A phenylalanine on a helix, surrounded by aliphatic side chains and with aspartates close by, marked this site on the histidine-containing phosphotransfer protein from Citrus. The binder was an antibody Fv.

Target sequence: MEALRQQISAMRQSFFDEDILDTHIFQLEQVEHISDPSLFEDFVNVYLRDSTKTLAIIEEEIANNPVNYMDLDKYFHQLKSSSNCIGANKVVNEAKKAIELCKEENLEAAKASFEKMKVEHTTLKTKLQAYLEVK

Starting VH and VL: VH: EVQLQQSGAELVRPGASVKLSCTASGFTSTFDLSHWVKQRPEQGLEWIGRIFMANGRTRYAPKFQDKATITADTSSNTAYLQLSSLTSEDTAVYYCTRGYDYFFAAFAYWGQGTTLTVSS VL: DIQMTQTTSSLSASLGDRVTISCRASQDIQGYLNWYQQKPDGTVKLLIYYADNLQSGVPSRFSGSGSGTDYSLTISNLEQEDIATYFCQQGFGLPLTFGGGTKVEIK

Structure prediction before any mutation:
């Protein structure tokens, strides 16, 4: 019991220490057992599901010849908005870069930003899924 | 800003079912919750349940577990309340709400209410 | 289930009066207490959330206080438009529950 609580606290702290999430999402845990015990898990699962779908769409769109920059801009904005809601600042920052690069029609740089975005998202997803399993 | 528009008043016979609707405009969020609240004449408010719009997961008050079914259509931003095996006890005004503040379970936005009358 | 009790079902007051409406929970709800106004036409508005936070757009004459099991809504200067029924609601545990309401009328 005590060892598990220490593990959960350490995992939560690592999100902050690694700048992967801000504290916003974990406020849901404070009320999860009081008002709606499934809310934190539902919030996280919806984000991961929706963000994974959006990344898959971007993967297809960015490989088109020619690329539709309006569609890319739309999907980068969707990812930015949902990531901002959970406080995933590294994903948000890469989405901001990709949006600006799409406005400049700089495809090579946008592809590079997208690759880093996928790395940051994978890190976030892996850590959130591990966190949900321990809890 | 959010506006909630509920379907019109219903007059139904005992034993029937009814499906009430609530459409939100002006605000869309990946993380929307939609709640339903019952108010009988001269009585207080009763929480029926809620739906997480994005995944359709529901929670119900135990009293309504076998009476109510809450569903959603995310493409139209509409939530539904279906009430089955209607009796006079189901005569009430039904409100839909959106809880803008997830942390406090506060109902920031309310529909106009739908009056349901169950009469033989 | 957490029972919410508003012992005063109706009250009469004069314009300009300070009006206090009480709400009691059957257990400690740790400040997770919200207040609503229902006008005679059925319109419902959130006034106060988390015991003492004023909802955006609500006049500053409304205030909330309390902790534990005992909570209050205060109208510091009663106006004609404040004729309504006021409900408390706990957000501490499921099922969410409401008080029975307090109807405010002008003398």
């Amino acid at each position: 019991m005590e060892a598990l609580r220490q593990q959960i606290s350490a995992m939560r702290q690592s999100f902050f220490d690694e700048d992967i999430l801000d504290t916003h999402i974990f406020q849901l845990e404070q009320v999860e057992h009081i008002s709606d015990p499934s809310l934190f898990e539902d919030f996280v699962n919806v984000y991961l599901r929706d963000s994974t779908k959006t990344l898959a769409i971007i993967e297809e769109e960015i490989a088109n010849n020619p690329v539709n920059y309006m569609d890319l801009d739309k999907y980068f904005h969707q990812l930015k908005s949902s990531s901002n809601c959970i406080g995933a600042n590294k994903v948000v920052n890469e989405a901001k870069k990709a949006i600006e690069l799409c406005k400049e029609e700089n495809l090579e740089a946008a592809k590079a930003s997208f690759e880093k975005m996928k790395v940051e998202h994978t890190t976030l997803k892996t850590k959130l899924q591990a966190y949900l399993e321990v809890k | 800003e959010v506006q909630l528009q509920q379907s019109g008043a219903e007059l139904v016979r005992p034993g029937a079912s009814v499906k009430l609707s609530c459409t939100a405009s002006g605000f869309t969020s990946t993380f929307d919750l939609s709640h339903w609240v019952k108010q009988r004449p001269e009585q207080g408010l009763e929480w029926i349940g809620r739906i997480f719009m994005a995944n359709g997961r529901t929670r119900y008050a135990p009293k309504f577990q076998d009476k109510a079914t809450i569903t959603a259509d995310t493409s139209s931003n509409t939530a539904y309340l279906q009430l089955s095996s209607l009796t006079s006890e189901d005569t009430a005004v039904y409100y839909c709400t959106r809880g803008y503040d997830y942390f406090f379970a506060a109902f920031a936005y309310w529909g106009q209410g739908t009056t349901l009358t169950v009469s033989s | 289930d957490i029972q919410m009790t508003q012992t005063t079902s109706s009250l009469s007051a004069s314009l300009g009066d300070r009006v206090t409406i009480s709400c009691r929970a059957s257990q400690d709800i740790q400040g997770y207490l919200n207040w609503y106004q229902q006008k005679p036409d059925g319109t419902v508005k959130l006034l106060i959330y988390y015991a003492d936070n004023l909802q955006s757009g609500v006049p500053s004459r409304f205030s909330g206080s309390g902790s534990g099991t005992d909570y209050s809504l205060t109208i510091s200067n009663l106006e004609q438009e404040d004729i309504a029924t006021y409900f408390c609601q706990q957000g501490f545990g499921l099922p969410l529950t409401f008080g029975g309401g307090t109807k405010v009328e002008i003398k």

The structures came from modeling, so every effect on binding described here is a prediction and none was measured. Numbering runs sequentially along each chain, and residues without a VH or VL label belong to the target.

At the start, the phenylalanine, Phe43, was met by VH Phe31 in CDR-H1, VH Phe52 in CDR-H2 and VH Tyr102 in CDR-H3. VH Arg50 and VH Arg59 formed salt bridges with Asp36, and VH Arg57 with Asp42. VL lay against Val31, Ile34 and Ser35. Each candidate was built on the best design so far, the incumbent, and compared with it.

## Candidate 1

VH F31L/A54G with VL G93S scored above the starting design and became the incumbent. VH Phe31 had rested on Phe43, Tyr47, Cys85 and Ile86; leucine kept Phe43 and Tyr47 and exchanged the others for Val46 and Ser82. VH Gly54 gave up alanine's contact with Val46 and made a backbone hydrogen bond to Arg49, while VH Thr30 gained one to Asp50. VL Ser93 only grazed Ile34 and Ser35. Smaller side chains may have let the VH loops settle closer, though no replacement was tested alone.

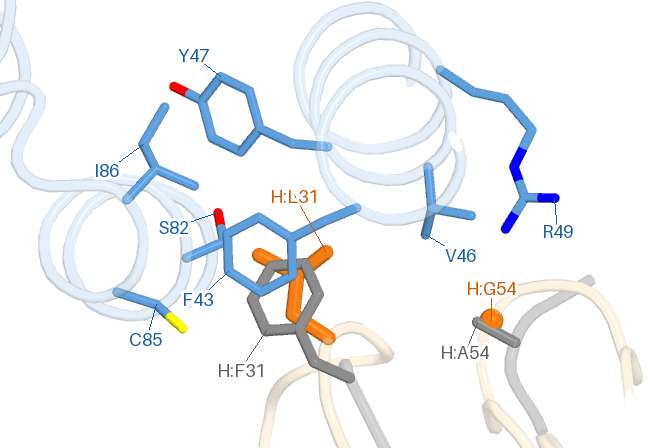
VH F31L/A54G near Phe43, Val46, Tyr47 and Arg49, with old side chains gray, new ones orange and target residues blue. The close-ups each come from a single predicted structure, whose polar contacts are dashed; some don't hold up in repeat predictions, and the text doesn't count them.

## Candidate 2

Computed binding went down with VH L31W/L33F. VH Trp31 reached Ile25, Cys85 and Ile86 but left Val46 and Ser82, and VH Phe33 added Phe43 to the existing Leu39 contact. The VH Thr30 bond to Asp50 disappeared, as did VL Leu94's contact with Ser35. The bulky indole may have displaced CDR-H1.

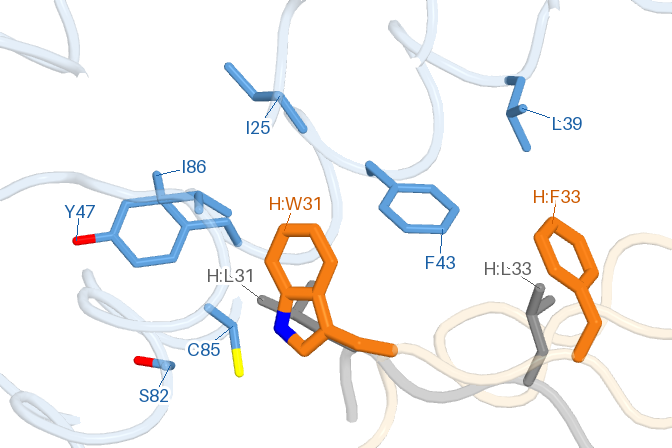
VH L31W/L33F among Ile25, Leu39, Phe43, Tyr47 and Cys85.

## Candidate 3

VH T28M/L31W/R57Y scored far below the incumbent. The complex could not be modeled with confidence, leaving the new contacts unknown. Tyrosine could not supply VH Arg57's salt bridge to Asp42, and tryptophan again enlarged VH position 31; either might have hurt. VH Thr28 had only brushed Ser81.

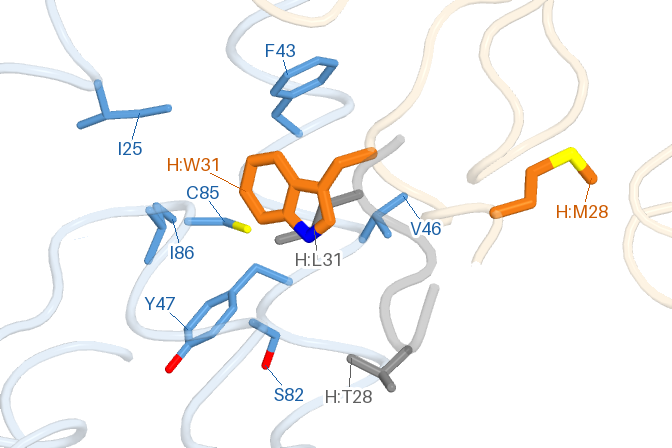
VH L31W/T28M, with Phe43, Val46, Tyr47 and Cys85 drawn.

## Candidate 4

For VH L31F/G54S with VL Y32F, the predicted effect was strongly negative. VH Phe31 regained Cys85 and Ile86 but lost Val46, and the VH Thr30 bond broke again. VH Ser54 kept the backbone bond to Arg49 and touched Val46. VL Phe32 lay more firmly on Val31, while VH Phe103 shifted toward that residue and off His24 and Leu28. The local gains seemed to come at the expense of the fit elsewhere.

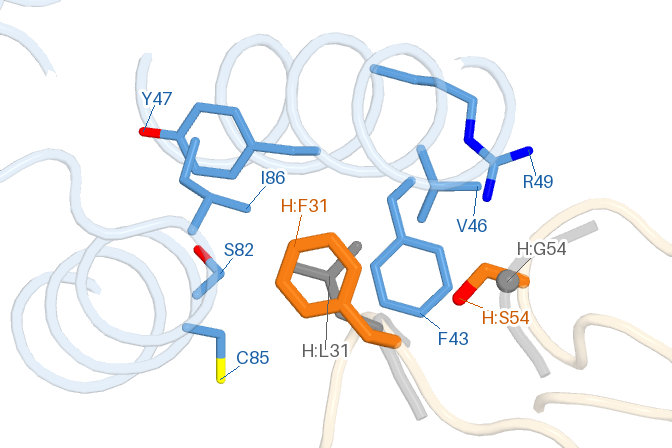
VH L31F/G54S beside Phe43, Val46, Tyr47, Arg49 and Ile86.

## Candidate 5

VH G54L/R59E/Y102H was expected to reduce affinity sharply. No reliable binding arrangement emerged. Glutamate put a negative charge where VH Arg59 had paired with Asp36, a plausible source of repulsion. Leucine also added bulk where the VH Gly54 backbone met Arg49, and histidine was a more polar partner than VH Tyr102 for Leu28, Leu39 and Phe43.

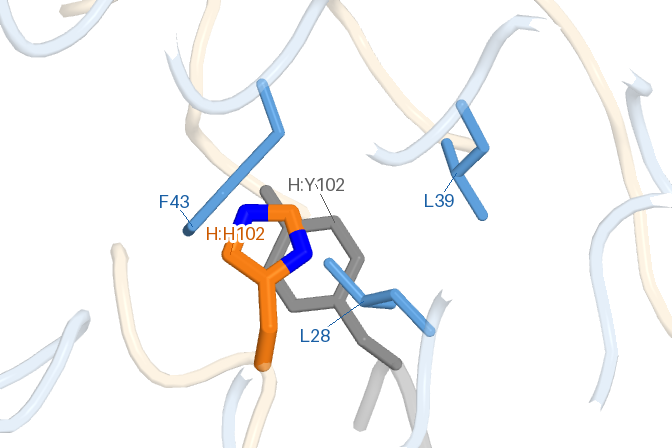
VH Y102H with Leu28, Leu39 and Phe43.

## Candidate 6

With VH L31K/F103M and VL L94S, computed binding fell steeply. VH Lys31 formed a salt bridge with Asp50 and kept Val46, but abandoned Phe43, Tyr47 and Ser82. VH Met103 retained Gln27 without His24 or Leu28, and VL Ser94 still met Ser35. An exposed ion pair was probably poor compensation for the lost hydrophobic packing.

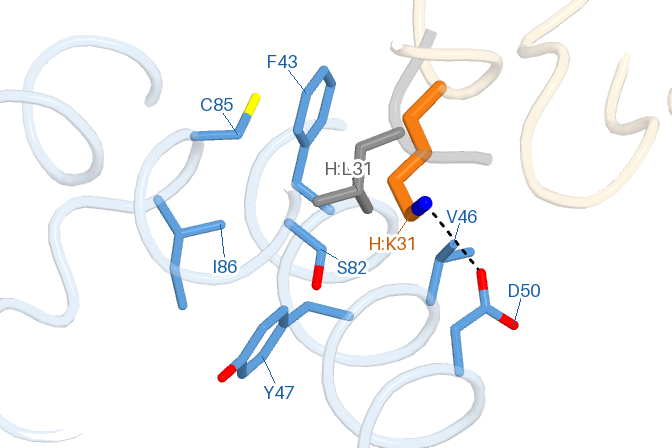
VH L31K near Phe43, Val46, Tyr47 and Asp50.

## Candidate 7

VH L33F/F104Y was expected to enhance affinity, and it took over as incumbent. Where leucine had met only Leu39, VH Phe33 also reached Phe43, an aromatic partner suited to its ring. VH Tyr104 lightly touched Gln27, whereas phenylalanine had made no lasting contact. VH Tyr102 released Leu39 and hydrogen-bonded to the Cys85 backbone. Since VH L33F had also appeared in candidate 2, the tryptophan became the likelier cause of that decline.

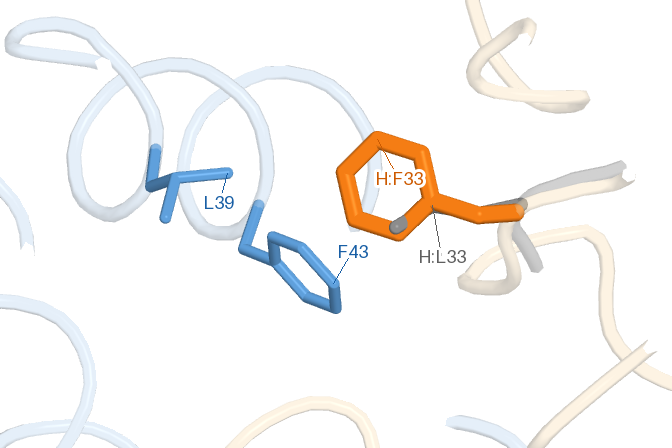
VH L33F next to Leu39 and Phe43.

## Candidate 8

VH S29R/F33L scored below the incumbent. Back as leucine, VH position 33 lost Phe43 and scarcely reached Leu39. VH Arg29 found no stable partner, where serine had skimmed Ser81, Ser82 and Cys85. VH Thr28 and VH Thr30 gained packing on Ser81 and Asp50, respectively, but VH Tyr102 lost its bond to Cys85. This supported a ring at VH position 33, although the arginine may have shared the blame.

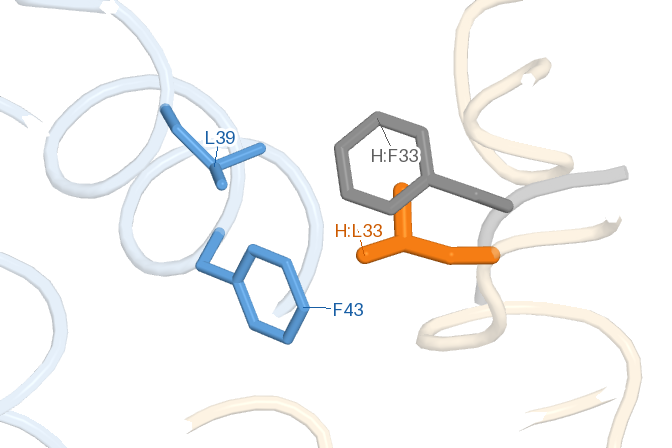
VH F33L alongside Leu39 and Phe43.

## Candidate 9

The predicted effect of VH R57D/F103H with VL L94Q was negative. VH Arg57 had formed salt bridges with Asp36 and Asp42 and a hydrogen bond to Ser38; aspartate instead placed a like charge near Asp42, and VH Asn55 lost its bond to that residue. VH His103 bonded to the His24 backbone and met Gln27 but left Ile25 and Leu28. VL Gln94 loosened the contact with Ser35. Charge repulsion and reduced hydrophobic cover were both plausible costs.

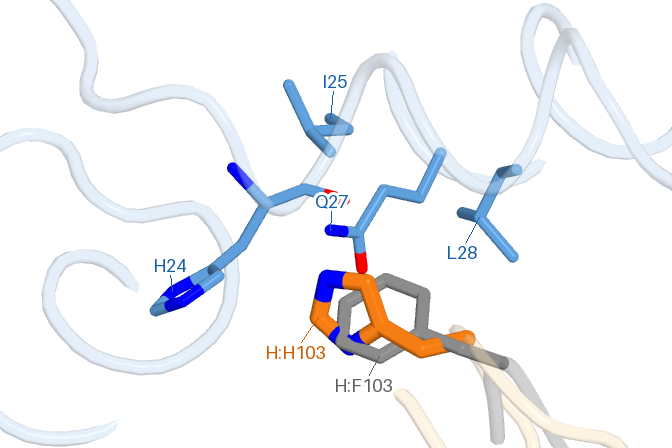
VH F103H with His24, Ile25, Gln27 and Leu28.

## Candidate 10

Computed binding dropped substantially with VH F52W/F103L. VH Trp52 met Asp42, Phe43 and Val46 just as phenylalanine had, but its neighbors fared worse: VH Phe33 lost Phe43, and VH Asn55 lost Asp42 and Val46. That suggested crowding by the larger ring. VH Leu103 kept Leu28 and traded His24 and Ile25 for Gln27.

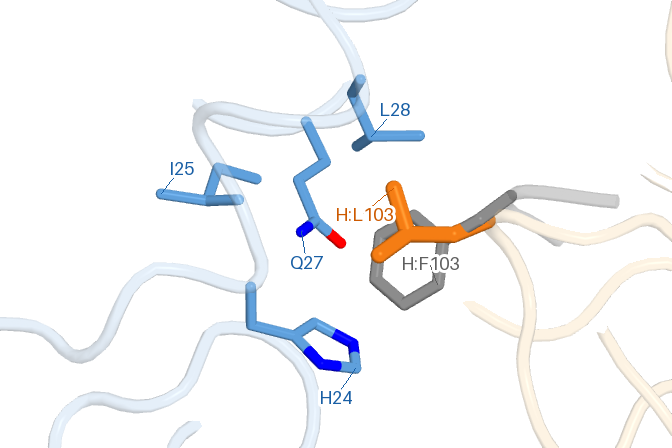
VH F103L against His24, Ile25, Gln27 and Leu28.

## Candidate 11

VH T28Y/F52K scored well below the incumbent, by a large margin. Its placement on the target was too uncertain to read contacts from. Lysine might have seemed a match for Asp42, but it removed the VH Phe52 ring that also covered Phe43 and Val46. Tyrosine added bulk where VH Thr28 had only skirted His77, Gln78 and Ser81.

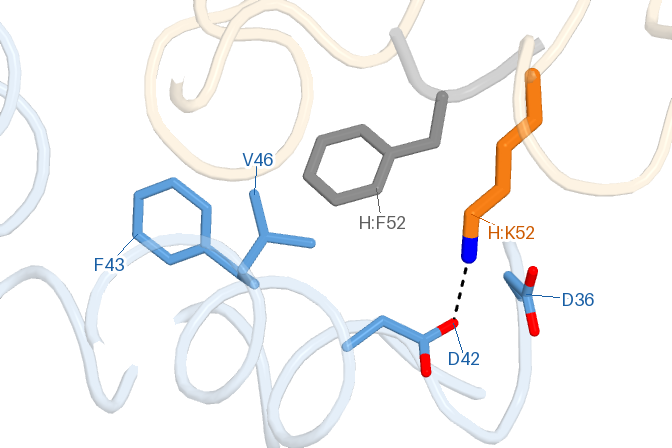
VH F52K, with Asp36, Asp42, Phe43 and Val46 drawn.

## Candidate 12

VH L31F/Y104F with VL L94I was expected to reduce affinity. VH Phe31 kept all of leucine's partners and added Ile86, yet the VH Thr30 bond to Asp50 vanished, as it had in candidates 2 and 4 with a ring at this position. VH Phe104 no longer touched Gln27, and VH Tyr102 lost its Cys85 bond. VL Ile94 stayed on Ser35, while VL Tyr32 moved from Val31 to Ile34. The lost hydrogen bonds may have outweighed the extra packing.

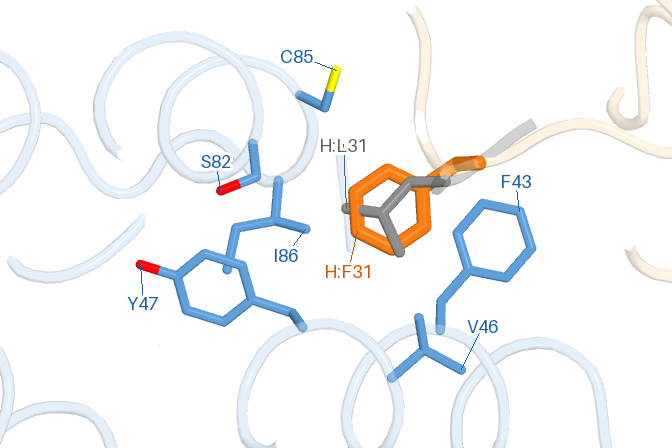
VH L31F among Phe43, Val46, Tyr47, Ser82, Cys85 and Ile86.

## Candidate 13

Computed binding went up with VH S29T/Y100Q/F103P, and all three replacements were carried forward. VH Thr29 settled against Cys85, which serine had only grazed. VH Pro103 kept His24 and Leu28 and exchanged Ile25 for Gln27. VH position 100 had no persistent target contact before or after, and VH Tyr102 lost its bond to Cys85. Threonine's methyl group and proline's stiffening of CDR-H3 could each have helped, but their effects were not separated.

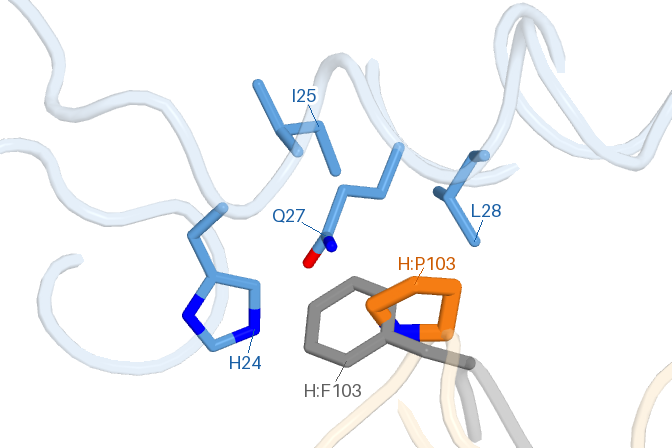
VH F103P beside His24, Ile25, Gln27 and Leu28.

## Candidate 14

VH N55P/R59F had a large negative predicted effect. VH Pro55 kept Val46 but could not donate asparagine's hydrogen bond to Asp42. VH Phe59 forfeited the Asp36 salt bridge for a glancing contact with Ser35. VH Gly54 also lost its Arg49 bond and VH Arg57 its packing on Asp42. New contact between VH Thr29 and Ser81 apparently did little to offset this disruption of CDR-H2.

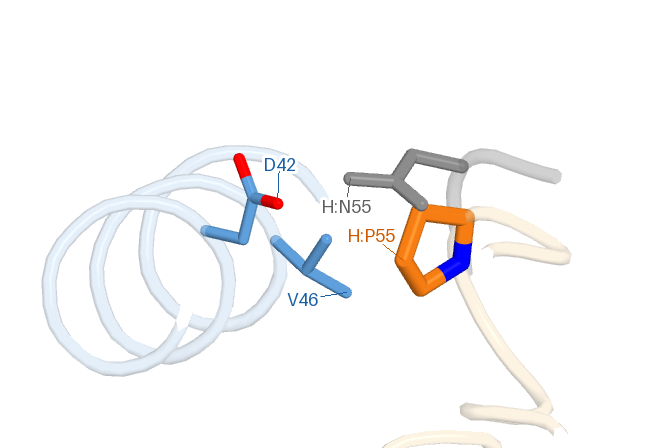
VH N55P near Asp42 and Val46.

## Candidate 15

VH F52Y with VL Y50F/S93D scored far below the incumbent. VH Tyr52 retained Asp42, Phe43 and Val46, but VH Asn55 lost its Asp42 bond, as it had beside tryptophan. VH Pro103 also left Leu28. VL Phe50 gave up a faint contact with Gln27, and VL Asp93 drew closer to Ile34. The added hydroxyl may have disturbed CDR-H2, though the contacts did not fully explain so large a drop.

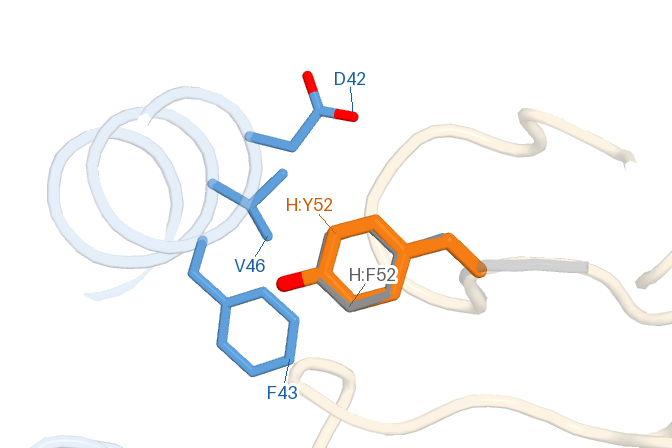
VH F52Y with Asp42, Phe43 and Val46.

## Candidate 16

VH Y102A/P103I with VL S93D left computed binding essentially unchanged, so the incumbent stayed. VH Ala102 kept Phe43 but lost Leu28, and VH Ile103 matched proline's contacts with His24, Gln27 and Leu28. VL Asp93 met Ile34 and hydrogen-bonded to Ser35, making it a less likely cause of the previous drop. Neither VH Tyr102 nor VH Pro103 appeared indispensable, although gains and losses may have canceled.

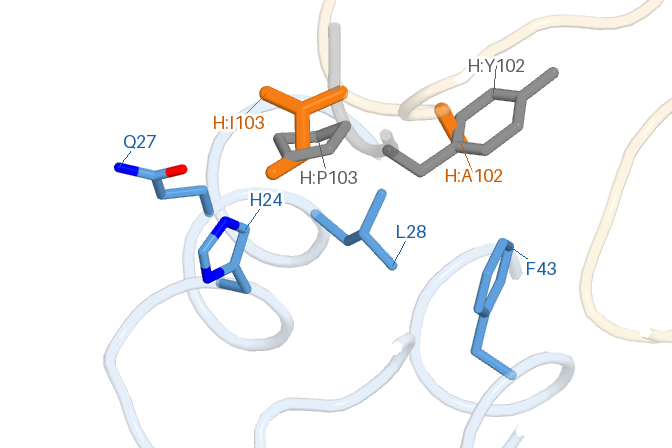
VH P103I/Y102A facing His24, Gln27, Leu28 and Phe43.

## Candidate 17

For VH F27N/L31I/D101Y, the predicted effect was negative. VH Ile31 had the same partners as leucine, VH Asn27 gained only a slight touch on Ser81, and VH position 101 remained without a steady contact. VH Thr29 lost Cys85. Removing the VH Phe27 ring or branching the side chain at VH position 31 may have reshaped CDR-H1, but the contacts left the cause open.

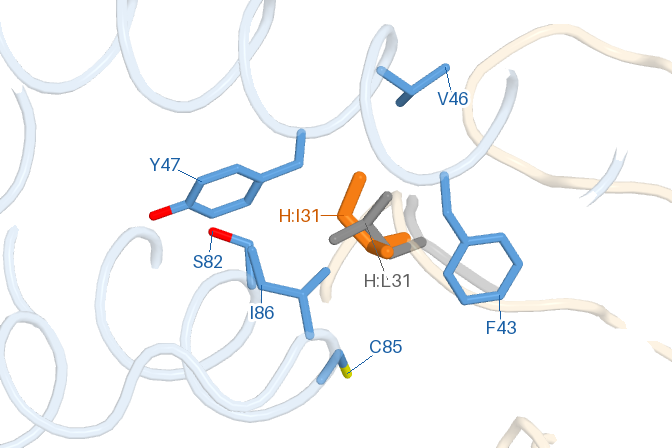
VH L31I among Phe43, Val46, Tyr47, Ser82 and Cys85.

## The design and its site

Candidate 13 was the best overall, scoring far above the start with a confidently modeled interface. It carried VH S29T/F31L/L33F/A54G/Y100Q/F103P/F104Y and VL G93S.

Its sequences were: VH: EVQLQQSGAELVRPGASVKLSCTASGFTTTLDFSHWVKQRPEQGLEWIGRIFMGNGRTRYAPKFQDKATITADTSSNTAYLQLSSLTSEDTAVYYCTRGQDYPYAAFAYWGQGTTLTVSS VL: DIQMTQTTSSLSASLGDRVTISCRASQDIQGYLNWYQQKPDGTVKLLIYYADNLQSGVPSRFSGSGSGTDYSLTISNLEQEDIATYFCQQGFSLPLTFGGGTKVEIK

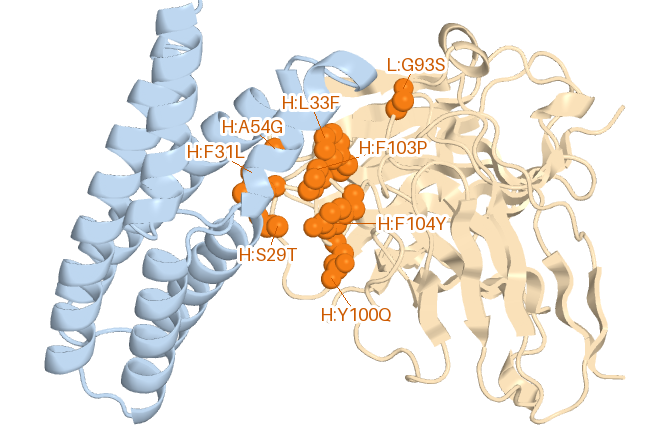
The whole final complex, with the target pale blue, the binder pale orange and side chains that differ from the start as orange spheres.

The predictions favored closely fitted hydrophobic cover around Phe43: leucine at VH position 31 and phenylalanine at VH positions 33 and 52. Along the acidic edge, they favored VH Arg50 and VH Arg59 at Asp36, and VH Arg57 and VH Asn55 at Asp42. The best design also had VH Thr29 against Cys85, and hydrogen bonds from VH Thr30 to Asp50, the VH Gly54 backbone to Arg49 and VH Tyr104 to Gln27.

At VH position 103, proline or isoleucine suited the surface spanning His24, Gln27 and Leu28, and VH position 102 seemed able to shrink while still meeting Phe43. VL Tyr32, VL Phe92 and VL Leu94 covered Val31, Ile34 and Ser35.

Because replacements always came in groups, the cautions rested on recurring patterns. The predictions argued against rings at VH position 31, anything larger than phenylalanine at VH position 52, lysine at either, and acidic side chains facing Asp36 or Asp42. Above all, they favored side chains that filled their own space without costing their neighbors a contact.